User: The target is a YmaF family protein from Bacillales: MHDHEIEQMKWMGRNVHVHQYSTQTSVNDGHSHTVQGTTSPVKNTMGHVHNYEGTTTFDDGHVHRFSGTTGPPIYSADGTHYHMLTGTTTFNDGHTHQYTGWTGKNVSG

The starting antibody Fv is: VH: QVQLQESGPGLVKPSETLSLTCTVSGGSISNARNLWGWIRQPPGKGLEWIGSIFYYGITNYNPSLKSRVTISVDTSKNQFSLKMNSMTAADTAVYYCARDDIVYDDELGNPTLTGFDYWGQGTLVTVSS VL: QSALTQPPSVSGAPGQRVAISCTGSSANIGAGTLVHWYQQLPRTAPKLLIYGNNKRPSGVPDRFSGSQSGTSASLVITGLQPEDEADYFCQSEIQGLAIQVFGTGTKVTVL

Folding the sequences together gives this model.
Amino acid sequence: MHDHEIEQMKWMGRNVHVHQYSTQTSVNDGHSHTVQGTTSPVKNTMGHVHNYEGTTTFDDGHVHRFSGTTGPPIYSADGTHYHMLTGTTTFNDGHTHQYTGWTGKNVSG
Amino acid sequence: QVQLQESGPGLVKPSETLSLTCTVSGGSISNARNLWGWIRQPPGKGLEWIGSIFYYGITNYNPSLKSRVTISVDTSKNQFSLKMNSMTAADTAVYYCARDDIVYDDELGNPTLTGFDYWGQGTLVTVSS
Amino acid sequence: QSALTQPPSVSGAPGQRVAISCTGSSANIGAGTLVHWYQQLPRTAPKLLIYGNNKRPSGVPDRFSGSQSGTSASLVITGLQPEDEADYFCQSEIQGLAIQVFGTGTKVTVL
């Protein structure tokens, strides 16, 4: 690990945050999946967004993949914030699922 | 206190486009916690959600109306608008603008919508030749 | 995507209890999406009465209460007052889609 990477990790560790998320997809073909994971780390700047990606839970004998970018931060009264996720999964097993959900609050490293 | 007011024509000819504007006062439309919605009610009938918009441009529409509806926001005027193409007699209704709010629900451990807590007075739009 | 089903009307005498059902499906209320309730007095805009299944906004009397179980929700009015004569609508969201669905509406008549 080079000195520059170590310095960036220390600096980013002080100023970056992530969000956990867990939300249900739309019901298609009589089932749904859970879209869950942790967003990319980002600095808490005005109007920031996070990237996210992953694989849904295994339900009805299959999974889907998902990826996207959150909405901007929504601040609560105590100064913590969260973001909206919305998107469509990959086409698997003859269908897709849509999802609209929210992250949990920001978590610093 | 937040207030909403619809404005636009009360009469629209068949096949033409309805254009309504909602003016928000007593608060800013540029708030990530709020969705700004349009709901309609045909005379003597129930409520139908048309769509909602965040001030930064993300929209959600009623699938049955999506092909002919556009909702937009003008943050400089503190307004949001509804355009609905190809109007027919079935579209005669009172049109409301309304605000939806996002709060953290401790029971669910997630943010959630509270439902529409502020409504405009409504404006009757009649589609007639 | 069908409207949520409500009885067309219910009635009660002053001081009595009335209940209004709101029936959805496994795709909305049955999936755990929250239910909101609105009161609409004649010739006025709807007013938020109950949100998040069972929470009252400031200024709503505690004789109004909400609950949810399975694919249905219920609004209960105890100590019925003449001013409660109005139309009542439920609302929920379709799971995963952020699509809002209103109930068919219930007229409450105070006898």

Where do they meet?

Expert: All structures and outcomes here are computed, not measured. Numbering is sequential along each chain. Heavy-chain R33, F54 and Y56 rest on target I74, M84 and P72 respectively, while CDR-H3 covers target Y82, W102 and K105. CDR-L3 lies along target Q24 to S26 and Q98 to T100.

User: Is the first step, heavy-chain P to F at position 111, a gain, loss or neutral for binding?

Expert: A predicted loss. This CDR-H3 proline lies against target Y82 and W102. The variant cannot be placed reliably, so contacts offer no explanation.

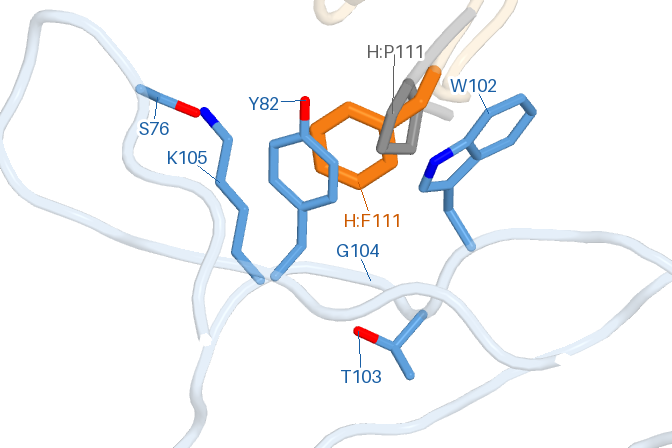
Heavy-chain P to F at position 111 near target Y82 and W102, with the old side chain gray, the new orange and target residues blue. Only one of the repeated predictions is pictured each time, with dashes for its possible hydrogen bonds; a bond that most other predictions lack is treated as absent in the text.

User: Would heavy-chain P to I at position 111 raise or lower binding?

Expert: Lower it, the prediction says. The pose is again uncertain, but hydrophobicity alone seems insufficient here.

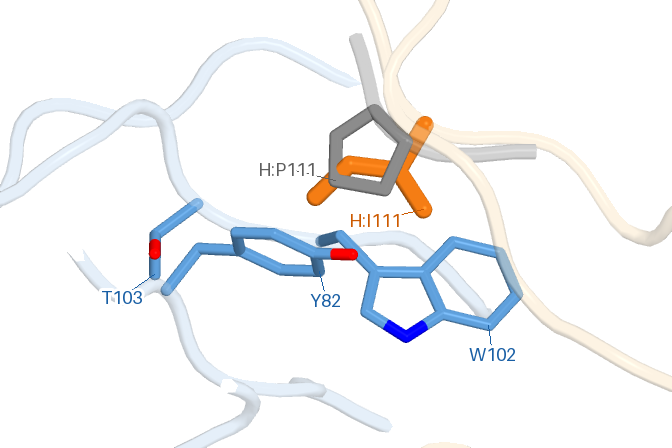
Heavy-chain P to I at position 111, near target Y82 and W102.

User: Do heavy-chain P to L at position 111 and T to G at position 112 improve or spoil binding?

Expert: They improve predicted binding, and this becomes the reference. Leucine keeps target Y82 and W102 and reaches I74, while glycine grazes W102 where threonine had no steady contact. Heavy-chain N110 gains hydrogen bonds to the target backbone at W102 and T103, although heavy-chain Y104 loses its packing. Glycine may let the loop seat leucine, but neither mutation is isolated.

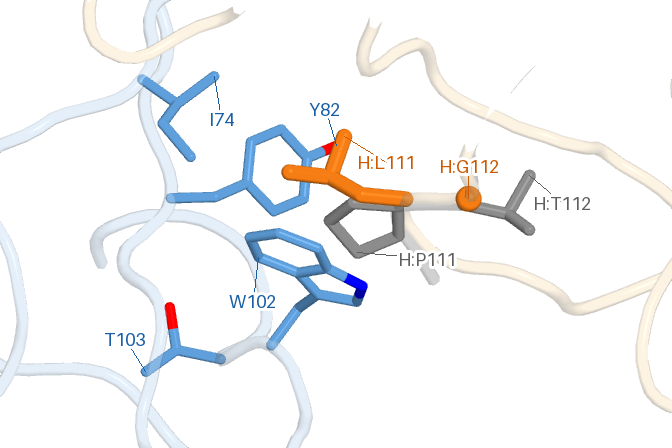
Heavy-chain P to L at position 111 and T to G at position 112, near target I74, Y82 and W102.

User: How would you label heavy-chain N to F at position 110?

Expert: A computed loss. Phenylalanine cannot reproduce asparagine's hydrogen bonding to the target backbone and finds no lasting contact. Heavy-chain L111 also leaves target I74.

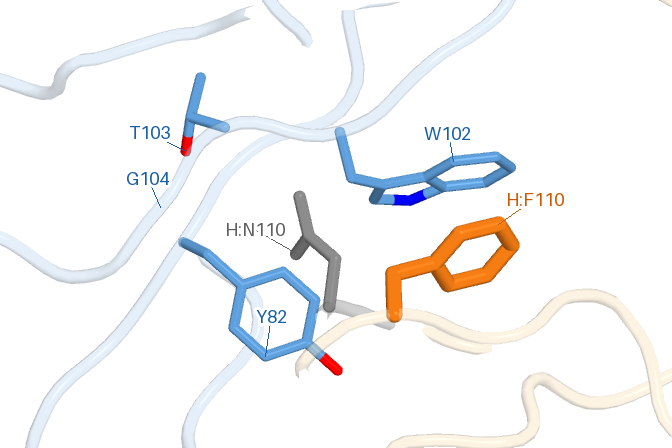
Heavy-chain N to F at position 110, near target W102 and T103.

User: Would that mutation plus light-chain A to L at position 98 raise or lower binding?

Expert: Lower it, according to the model. The hydrogen bonds disappear again, and the larger CDR-L3 side chain meets only target T100, as alanine does.

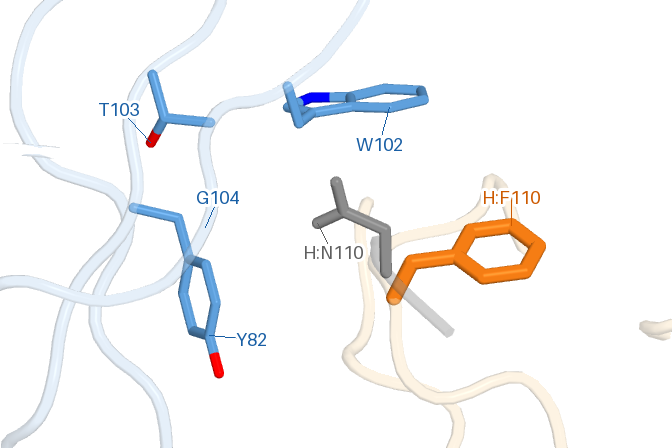
Heavy-chain N to F at position 110, near target Y82, W102 and T103.

User: Do heavy-chain Y to R at position 56 and light-chain L to Q at position 97 help or hurt?

Expert: They are predicted to hurt greatly. The tyrosine covers target G71, P72 and M84, and the leucine meets target S26 and Q98. More polar replacements may pack poorly, but no dependable pose supports that inference.

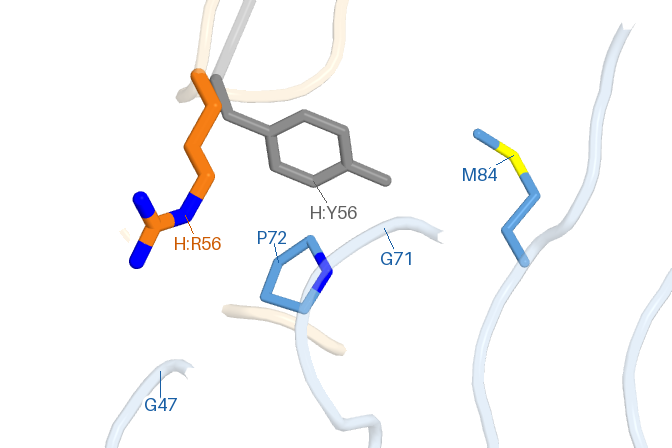
Heavy-chain Y to R at position 56, overlaid on the reference pose near target G71, P72 and M84.

User: Gain, loss or neutral for heavy-chain N to F at position 60?

Expert: A large predicted gain, carried forward into the reference. This CDR-H2 asparagine has no steady partner, whereas phenylalanine settles on target T100, plausibly covering its methyl group. Heavy-chain A32 and Y55 also gain target P72, and heavy-chain F54 gains target W102, suggesting a closer fit overall.

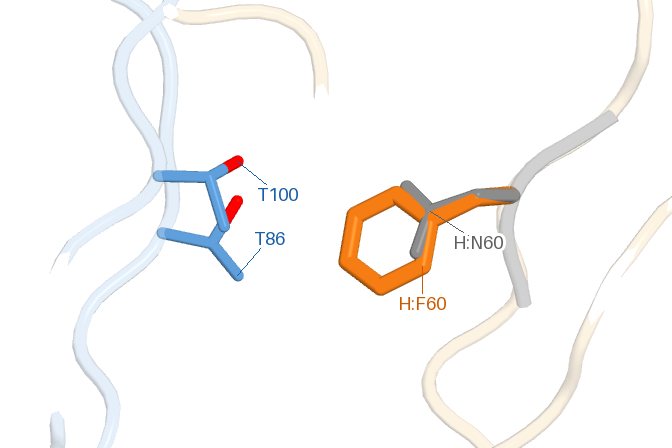
Heavy-chain N to F at position 60, near target T86 and T100.

User: Would heavy-chain Y to I at position 104 and L to G at position 111 raise or lower binding?

Expert: They are expected to lower it. Isoleucine engages target Y82 and W102, where tyrosine only brushes Y82. Glycine, however, gives up leucine's packing on target I74, Y82 and W102 and its backbone hydrogen bond, which probably outweighs that.

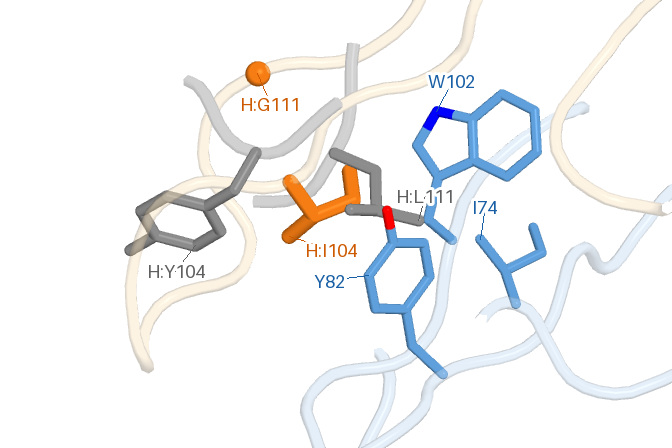
Heavy-chain Y to I at position 104 and L to G at position 111, near target I74, Y82 and W102.

User: Do heavy-chain L to V at position 111 and light-chain G to M at position 96 improve or spoil binding?

Expert: They spoil predicted binding badly. The shorter valine retains only target W102. Methionine loses glycine's backbone hydrogen bond with target T100, perhaps because a side chain obstructs close approach to that strand. Either mutation could be responsible.

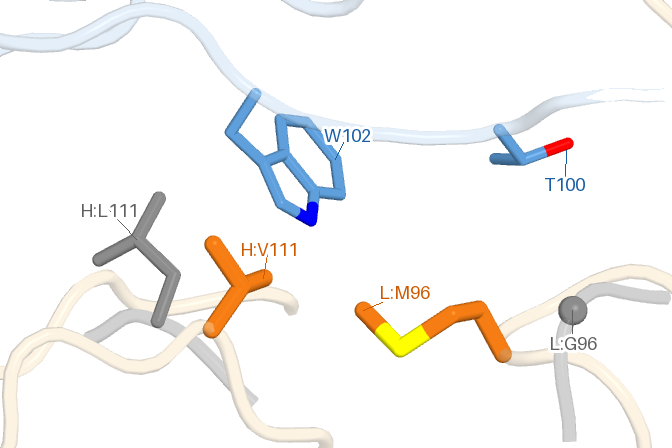
Light-chain G to M at position 96 and heavy-chain L to V at position 111, near target T100 and W102, with the old binder overlaid on the new pose.

User: Which label fits heavy-chain Y to R at position 55?

Expert: A large computed loss. Arginine keeps target P72 and adds a hydrogen bond to the backbone of P73. Yet heavy-chain A32, R33 and F54 lose target P72, I74 and W102 respectively. Tyrosine's ring may seat this region better against the proline.

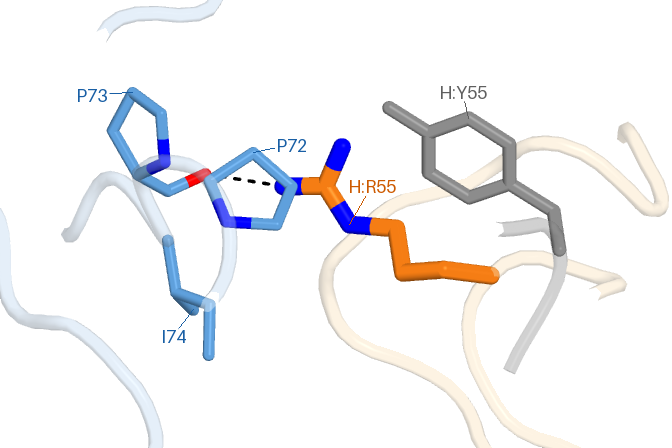
Heavy-chain Y to R at position 55, near target P72, P73 and I74.

User: Would heavy-chain R to M at position 33 and light-chain A to N at position 98 raise or lower binding?

Expert: Lower it sharply, in the prediction. They keep their respective partners, target I74 and T100, but heavy-chain A32 and Y55 slip off target P72, and heavy-chain Y56 off target M84. The contacts single out neither mutation.

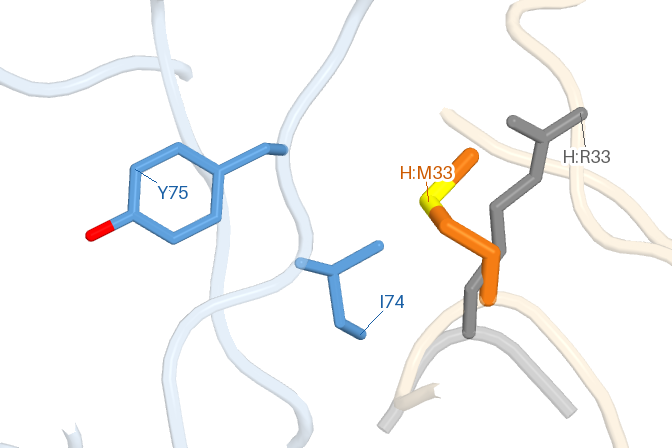
Heavy-chain R to M at position 33, near target I74 and Y75.

User: Do heavy-chain A to P at position 32 and F to N at position 54 help or hurt?

Expert: They hurt modelled binding severely. The CDR-H1 alanine touches target P72, and the CDR-H2 phenylalanine spans target M84 and W102. Removing that ring or stiffening CDR-H1 could matter, but the variant's placement is unresolved.

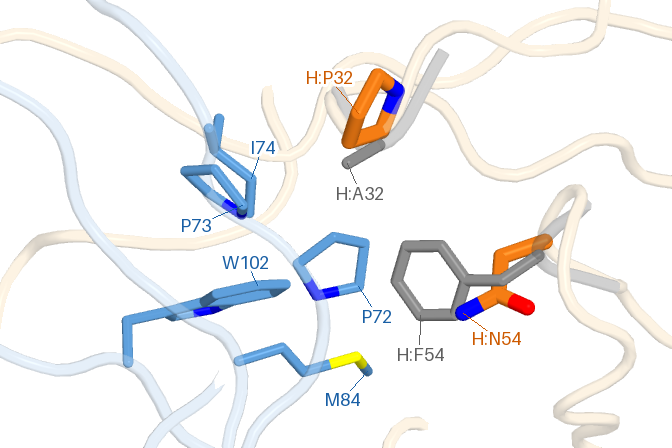
Heavy-chain A to P at position 32 and F to N at position 54, near target P72, M84 and W102.

User: Label the step combining heavy-chain I to P at position 102 and N to F at position 110.

Expert: A predicted loss. Proline keeps isoleucine's contact with target W102, and phenylalanine trades asparagine's hydrogen bond for packing on that same residue. Heavy-chain L111 loses target I74 and Y82, suggesting a shifted loop.

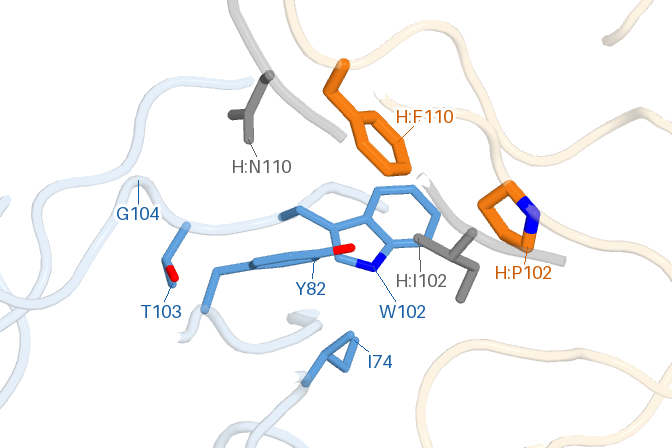
Heavy-chain I to P at position 102 and N to F at position 110, near target Y82 and W102.

User: Do heavy-chain L to P at position 111 and light-chain T to N at position 33 improve or spoil binding?

Expert: They are expected to spoil it markedly. Proline keeps target Y82 and W102 but misses I74, and heavy-chain positions 110 and 111 lose their hydrogen bonds to target W102. Proline's lack of a backbone NH may contribute. Neither light-chain residue makes steady contact, though an indirect effect is possible.

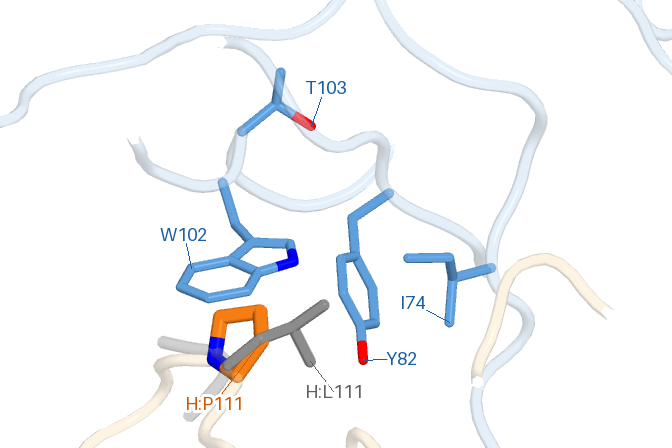
Heavy-chain L to P at position 111, near target I74, Y82 and W102.

User: Which design fares best, and what does this target want?

Expert: The best carries heavy-chain F60, L111 and G112, with far better predicted binding than the start: VH: QVQLQESGPGLVKPSETLSLTCTVSGGSISNARNLWGWIRQPPGKGLEWIGSIFYYGITFYNPSLKSRVTISVDTSKNQFSLKMNSMTAADTAVYYCARDDIVYDDELGNLGLTGFDYWGQGTLVTVSS VL: QSALTQPPSVSGAPGQRVAISCTGSSANIGAGTLVHWYQQLPRTAPKLLIYGNNKRPSGVPDRFSGSQSGTSASLVITGLQPEDEADYFCQSEIQGLAIQVFGTGTKVTVL

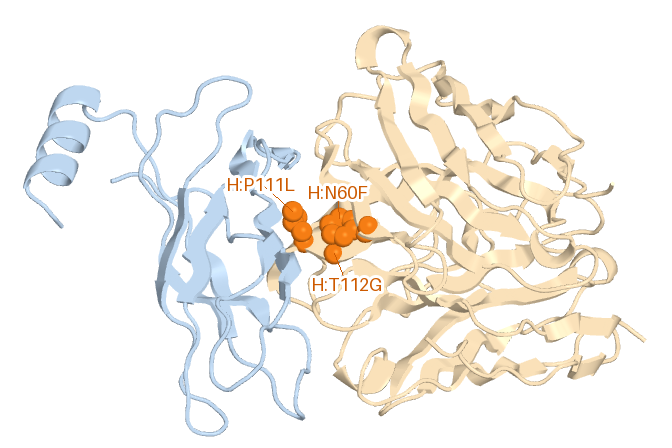
The final complex, with the target pale blue, the binder pale orange and mutated side chains as orange spheres.

The predictions favor heavy-chain aromatics at positions 54, 55, 56 and 60, covering target P72, M84, T100 and W102. In CDR-H3, they favor L111, paired with G112, against target I74, Y82 and W102, and a hydrogen-bonding asparagine at position 110. Light-chain G96 seems worth keeping for its backbone pairing with target T100, though it is only changed alongside another mutation.

They disfavor arginine at heavy-chain position 55 and phenylalanine at 110. At heavy-chain position 111, phenylalanine and isoleucine fare poorly in the starting loop, as do glycine, valine and proline in later paired mutations.